# Side-chain changes in a minibinder for a CBS domain protein

The target is a CBS domain containing protein from Agarivorans.

Target sequence: MNIKDIMQTRVVTVGMDQRLFDIKDIFDNVSFHHLVVLDDEDAVVGVLTESDLLASLSPYLGKAAESQRDVHTLTQRVHHVMTRQPLCCDANTSISDAGRSLVDKGISCLPVIDEHNKLLGLVTWRDVLACLLVNNDN

Starting binder sequence: MSRRERRARELAEALGSEDIEIIRGFLTARGKNIKIYLFDTADGSYYAVVFRRYRDEDGEEVYETEELLLSDPEDVAKVKEALEEVRRQQ

In silico complex, binder last:
Amino acid sequence: MNIKDIMQTRVVTVGMDQRLFDIKDIFDNVSFHHLVVLDDEDAVVGVLTESDLLASLSPYLGKAAESQRDVHTLTQRVHHVMTRQPLCCDANTSISDAGRSLVDKGISCLPVIDEHNKLLGLVTWRDVLACLLVNNDN
Amino acid sequence: MSRRERRARELAEALGSEDIEIIRGFLTARGKNIKIYLFDTADGSYYAVVFRRYRDEDGEEVYETEELLLSDPEDVAKVKEALEEVRRQQ
């Protein structure tokens, strides 16, 4: 069983020039916490997590002390805050190797790409863990 | 024109809405109390998020989110209805 068998293929993607305003609206209201960032040629150039977003925004957004300077943090673009050159894997990577990469690198997800750096899917440590737990129950 | 931009323009045309804004393949439509985002996904389908704001019977402000898949015809119909709602709020 390889990464292609457990990866999420319905992976939401965004462009480098989109503003954090729109990204915050998305993350506040959906069940997923990772976005894959593509360039204009659909190559994977980054990953943006909800944690990365929150670290980049003013803690005063939506609070009584909010100023225009705080609102301005939402005008930042995705490429300014994204994780560049994310570690990726291919669809034939073993689940154990992907899990080791996640643990050893201290990262929460791996984009799955083909030989042309095009996105095929995304695997998270939750996906790997769920797979390993099912196998142990057998 | 990039593949993503072409796909975004084709989707906007298929949905028939003048209120869809396309910026580098990212599609949005915005009204006073409704926002629509349409995302390209790795499997080639579009994923939509519709945000609504309204007041309930007690006057309390309610925020509602609907996640929709444009591979599902029922969800396509819901996106089209949301786009009409945007148009009425212009």
């Amino acid at each position: 069983m390889n990464i292609k068998d457990i990866m999420q293929t319905r992976v939401v993607t965004v462009g480098m020039d989109q503003r954090l305003f729109d990204i915050k609206d998305i993350f506040d209201n959906v069940s997923f916490h990772h976005l894959v960032v593509l360039d204009d040629e659909d190559a994977v150039v980054g990953v943006l997590t909800e944690s990365d977003l929150l670290a980049s925004l003013s803690p005063y957004l939506g609070k009584a002390a909010e100023s225009q300077r705080d609102v301005h943090t939402l005008t930042q673009r995705v490429h300014h805050v994204m994780t560049r050159q994310p570690l990726c894997c291919d669809a034939n990577t073993s689940i154990s190797d992907a899990g080791r990469s996640l643990v050893d690198k201290g990262i929460s997800c791996l984009p799955v790409i083909d030989e042309h750096n095009k996105l095929l899917g995304l695997v998270t440590w939750r996906d790997v863990l769920a797979c390993l737990l099912v196998n142990n129950d057998n | 024109m990039s593949r993503r931009e072409r796909r975004a323009r084709e989707l906007a045309e298929a949905l028939g809405s003048e209120d869809i804004e396309i910026i580098r393949g990212f599609l949005t439509a915005r009204g006073k109390n409704i926002k629509i985002y349409l995302f390209d996904t790795a499997d080639g389908s579009y994923y939509a998020v519709v945000f609504r704001r309204y007041r309930d019977e007690d006057g309390e402000e309610v925020y509602e989110t609907e996640e929709l898949l444009l591979s599902d015809p029922e969800d396509v119909a819901k996106v089209k209805e949301a786009l009409e709602e945007v148009r009425r709020q212009q």

All structures and binding effects here are computed estimates that only experiments could confirm.

## Round 1: F39K

Binder F39, on strand 3, rests against target V12, V14 and I26. Computationally, the binder carrying F39K binds far less favorably than the starting design. No reliable binding position emerges, probably because lysine brings a charge into a hydrophobic patch. F39 stays.

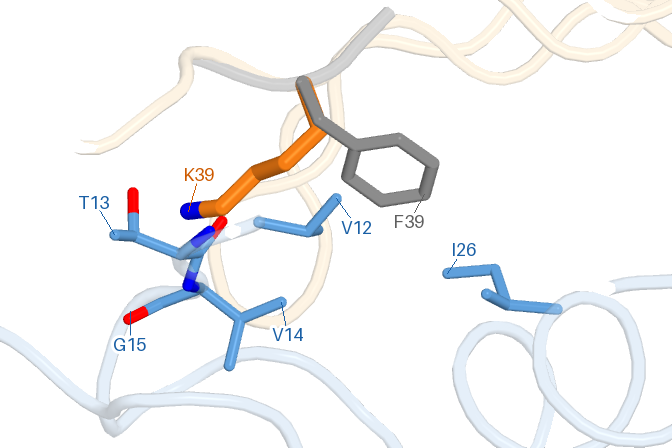
F39K laid onto the earlier pose, with the old side chain gray, the new one orange, and target V12, T13, V14, G15 and I26 blue. Each close-up shows one of several predicted models, with close polar atoms joined by dashes; the description keeps to bonds found in a majority of the models.

## Round 2: R3P

Binder R3, in helix 1, forms a salt bridge with target D42. R3P is predicted to outperform the starting design and is carried forward. Proline only grazes target D40, E41 and D42, but binder R7 takes over the bridge and binder R4 meets target V14. Proline is often tolerated at the start of a helix, and here it may help position these neighbors.

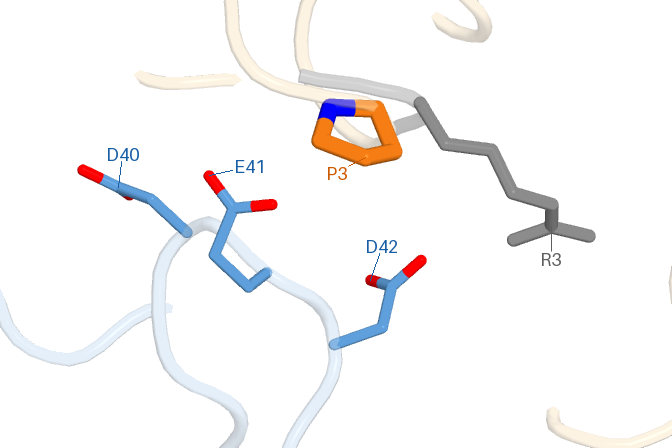
R3P beside target D40, E41 and D42.

## Round 3: R7N

Binder R7, also in helix 1, now pairs with target D42. The R7N variant shows poorer predicted binding than the best design so far and is dropped. Its placement is uncertain; a short, neutral asparagine presumably cannot replace the salt bridge.

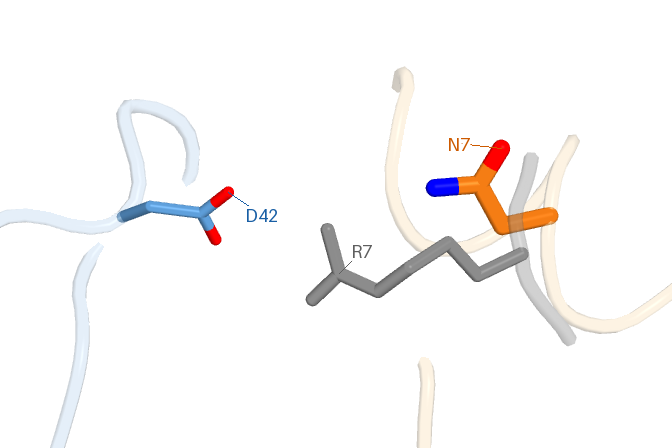
R7N with target D42.

## Round 4: Y47L

Binder Y47, on strand 4, lies against target R10, V12 and F32. The prediction flags Y47L as possibly neutral for affinity. Leucine loses target R10 but keeps V12 and F32, suggesting that the hydrophobic contacts matter most. Y47 stays.

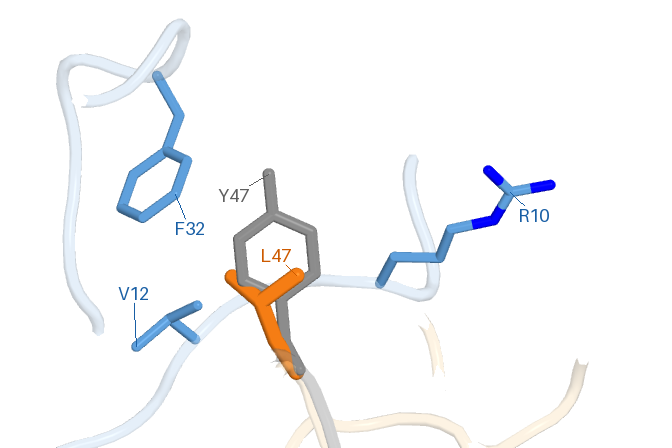
Y47L with target R10, V12 and F32.

## Round 5: R24G and K35T

Binder loop residue R24 touches target D17 and sits near the like charge of target R77. Binder K35, on strand 3, bridges to target D25. After R24G and K35T, the binder is expected to bind more loosely, so neither is kept.

Glycine just brushes target Q18, threonine has no lasting contact, and some packing against target T9 and V11 disappears, although binder A42 gains target L120. The lost salt bridge or a more flexible loop could be responsible; this pair cannot separate them.

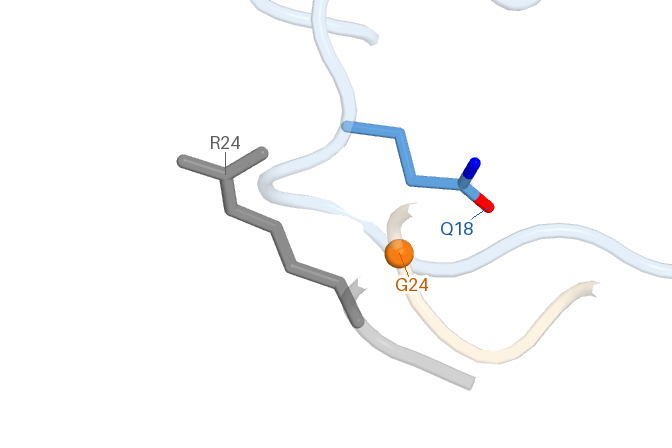
R24G near target Q18, with the old binder laid onto the new pose.

## Round 6: A42L

Binder A42, in a loop, shares a backbone hydrogen bond with target V11 and nestles against target V11 and L119. In the calculation, A42L binds less favorably than the best design so far. The variant cannot be placed reliably, perhaps because leucine is too bulky where the backbones meet. A42 stays.

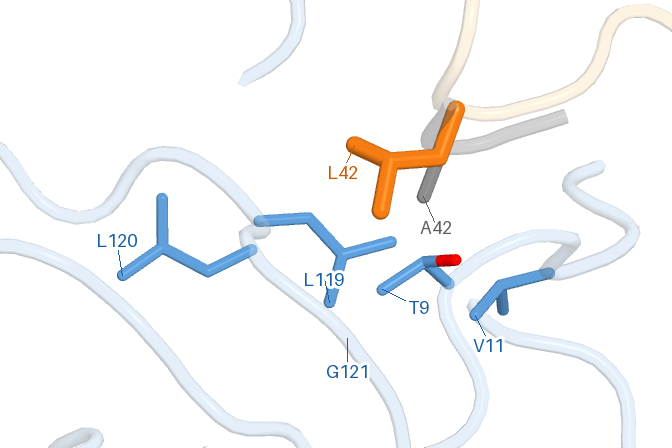
A42L among target T9, V11, L119, L120 and G121.

## Round 7: F26N

Binder F26, on strand 2, covers target Q18, D22 and I26. F26N is predicted to roughly match the best design so far. Asparagine only skims target T13 and Q18, while binder A42 and E67 lose packing against target V11 and V30, respectively. The contacts do not explain why this costs so little. F26 stays.

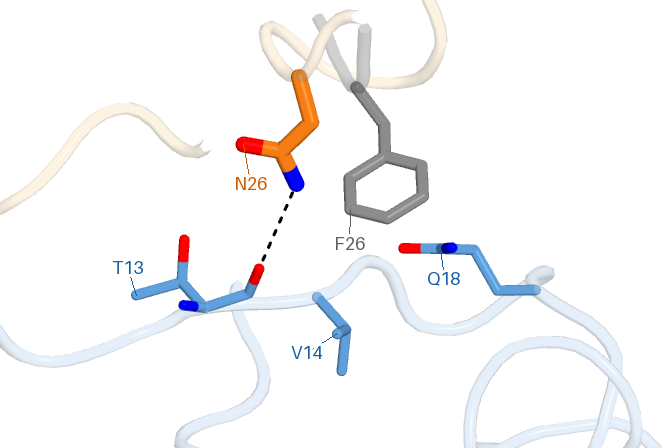
F26N near target T13, V14 and Q18, with the old binder laid onto the new pose.

## Round 8: R24Q

Binder R24, touching target D17 and close to target R77, now changes alone. The R24Q variant shows essentially unchanged predicted binding. Glutamine keeps the contact with target D17, and binder Y37 gains target I26. The positive charge appears dispensable, but the change is not adopted.

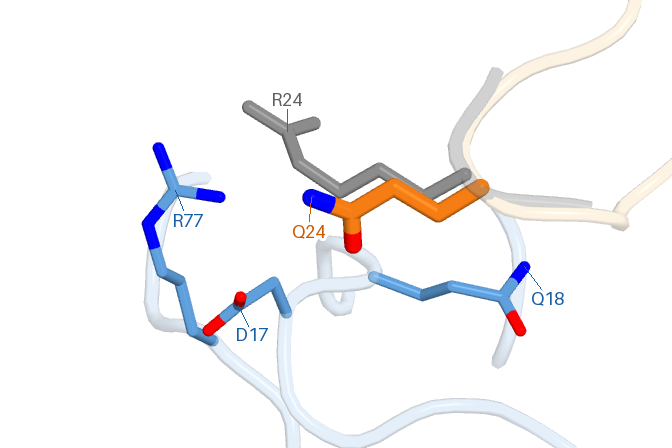
R24Q with target D17, Q18 and R77.

## Round 9: F39L and Y63S

Binder F39 currently contacts target V12 and I26, while binder Y63, on strand 5, has no consistent target partner. The prediction flags F39L with Y63S as a possible large affinity gain, and both are carried forward.

Leucine keeps both contacts, and serine stays off the interface. Binder E67 gains a hydrogen bond to target S31, while binder A42 loses packing against target V11. Leucine may fit the hydrophobic patch more comfortably, but neither change can be credited alone.

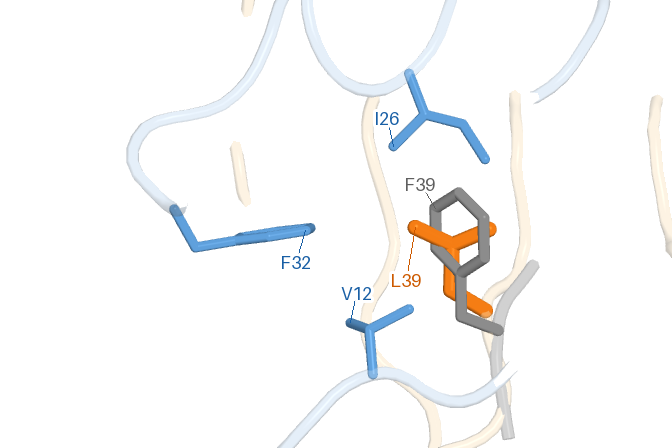
F39L with target V12, I26 and F32.

## Round 10: R4K

Binder R4, in helix 1, hydrogen-bonds to target T13 and the backbone of target V14, and also leans on that valine. After R4K, the binder is expected to bind more loosely. Lysine retains only the bond to target T13, probably because it lacks arginine's broad, multi-donor guanidinium group. R4 stays.

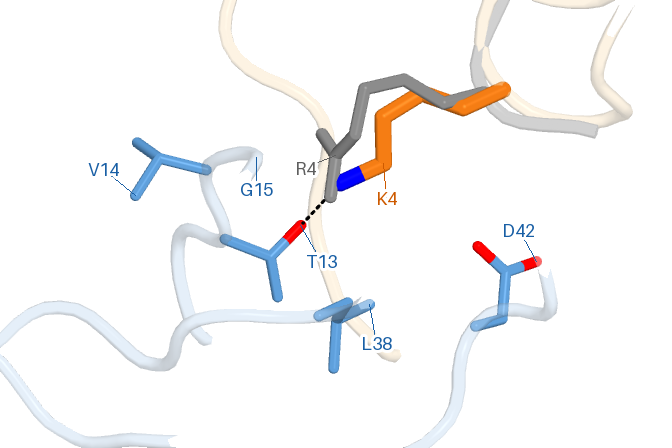
R4K with target T13, V14, G15, L38 and D42.

## Round 11: P3Y and R24D

Binder P3 lightly touches target D40 and D42. Binder R24 makes a backbone hydrogen bond to target Q18 and lies near target R19 and R77. Together, P3Y and R24D are predicted to underperform the best design so far, and both are dropped.

Tyrosine hardly reaches target D42; aspartate meets target R19 but approaches the negative target D22. Binder G25 and F26 gain contacts, while binder S2 loses target D40 and binder R7 loses its salt bridge. A disturbed helix, charge repulsion or both could be responsible.

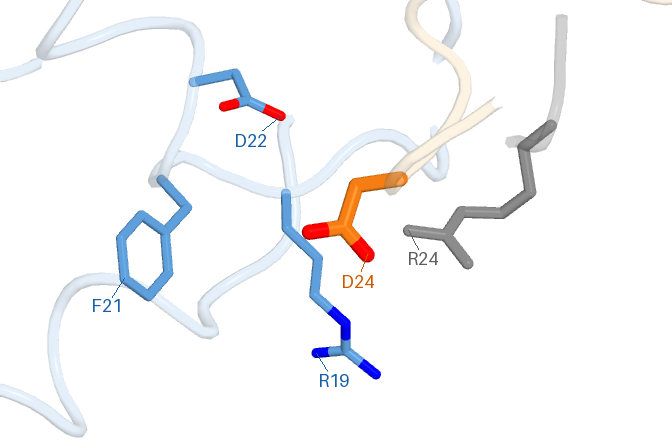
R24D near target R19, F21 and D22, with the old binder laid onto the new pose.

## Round 12: L39P and Y47Q

Binder L39 sits against target V12 and I26, and binder Y47 against target R10, V12 and F32. Computationally, the binder carrying L39P and Y47Q binds far less favorably, and neither is kept. No dependable complex emerges. Proline may distort strand 3 and glutamine may cover the hydrophobic patch poorly, but their separate shares are unknown.

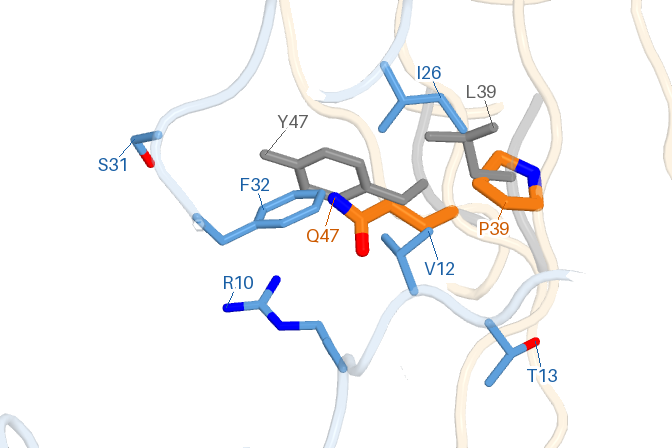
L39P and Y47Q with target R10, V12, T13, I26, S31 and F32.

## Round 13: T41Y

Binder T41, on strand 3, fits against target R10, V11 and V12. The T41Y variant shows much poorer predicted binding. Tyrosine loses target V12, and binder R4, D43 and Y47 lose packing against target V14, T9 and F32, respectively. The large ring plausibly wedges the surfaces apart. T41 stays.

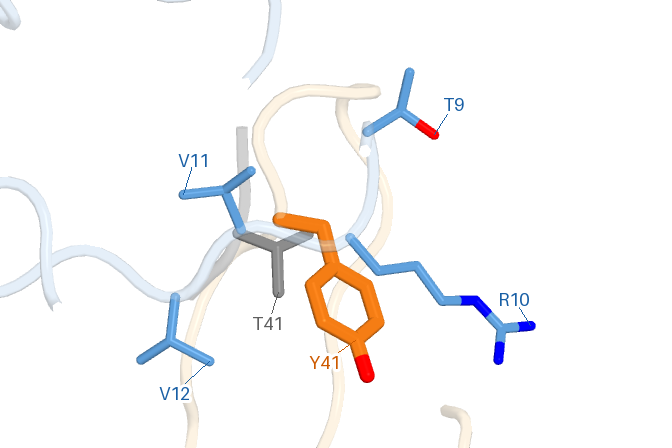
T41Y with target T9, R10, V11 and V12.

## Round 14: F51H

Binder F51, on strand 4, rests on target N29. The prediction flags F51H as a possible large affinity loss, so F51 stays. Histidine keeps that contact and adds a hydrogen bond to it, while binder R4 and V49 gain packing. These contacts do not explain the loss, though the position may prefer a nonpolar side chain.

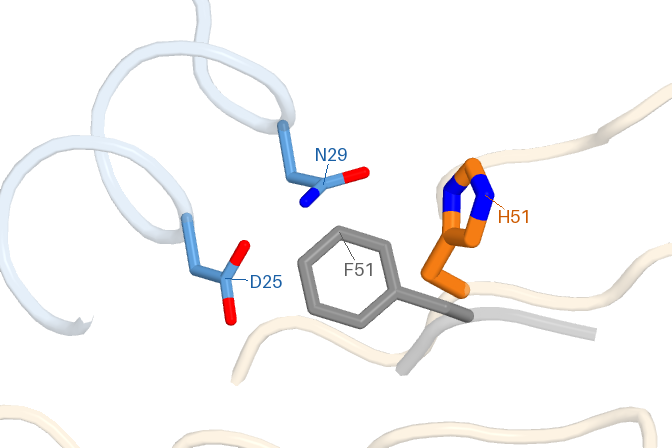
F51H with target D25 and N29.

## Round 15: I23D

Binder I23, on strand 1, makes only glancing contact with target Q18. After I23D, the binder is expected to bind tighter, and the change is carried forward. Aspartate is just as peripheral. Binder P3 gains packing against target D42, while binder R4 loses its bond to target T13 and its packing against target V14. The contacts offer no clear reason for the gain.

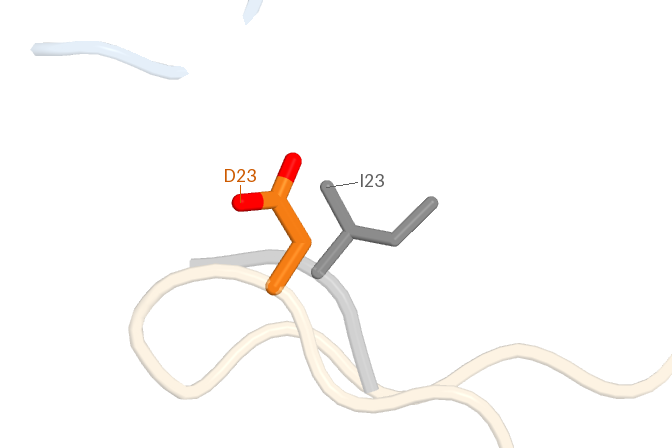
I23D, with no target residue close enough to be drawn.

## Round 16: F51I

Binder F51 still lies against target N29. Computationally, the binder carrying F51I binds more favorably than the best design so far, and the change is kept. Isoleucine holds that contact, and binder R53 gains a salt bridge to target D25, although binder P3 loses its packing against target D42. Given the histidine result, a side chain that is smaller but still nonpolar may be what suits this spot.

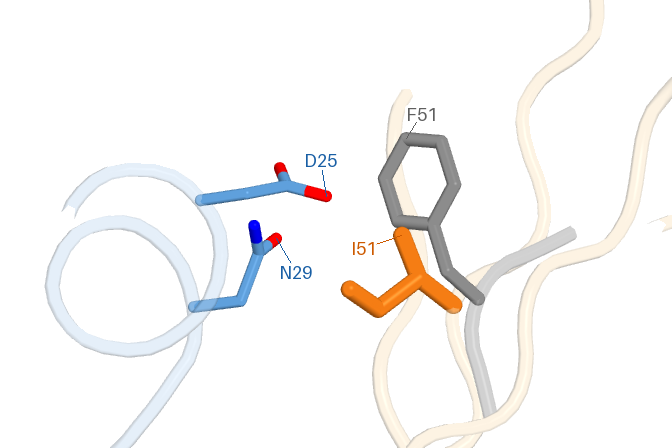
F51I with target D25 and N29.

## The resulting design

The best design overall carries R3P, I23D, F39L, F51I and Y63S, and its predicted binding is far better than that of the starting design.

Final binder sequence: MSPRERRARELAEALGSEDIEIDRGFLTARGKNIKIYLLDTADGSYYAVVIRRYRDEDGEEVSETEELLLSDPEDVAKVKEALEEVRRQQ

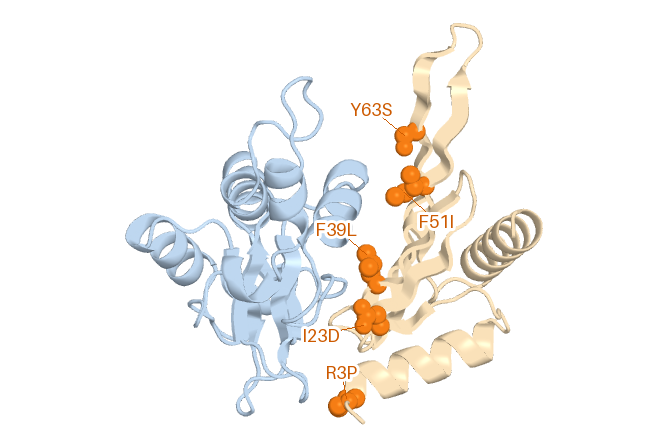
The final complex, with the target pale blue, the binder pale orange, and side chains that differ from the start as orange spheres.

## What this target wants from a binder

The predictions favor a binder whose backbone at positions 40, 42 and 43 hydrogen-bonds to the backbone of target T13, V11 and T9. Along this stretch, they favor small side chains at binder positions 41 and 42.

Nearby, they favor nonpolar packing: leucine at binder position 39 against target V12 and I26 (introduced only together with Y63S), tyrosine or leucine at 47 against target V12 and F32, and isoleucine at 51 against target N29.

Around this core, binder R4 and R7 pair with target D40 and D42, and arginine is preferred over the replacement tried at each. Binder R30, K35, Y37 and R53 engage target D22 and D25 in the model, though none is changed alone. Binder positions 24 and 26 tolerate glutamine and asparagine, respectively.

The predictions argue against lysine at binder position 39, bulk at 41 or 42, histidine at 51, and probably proline within strand 3.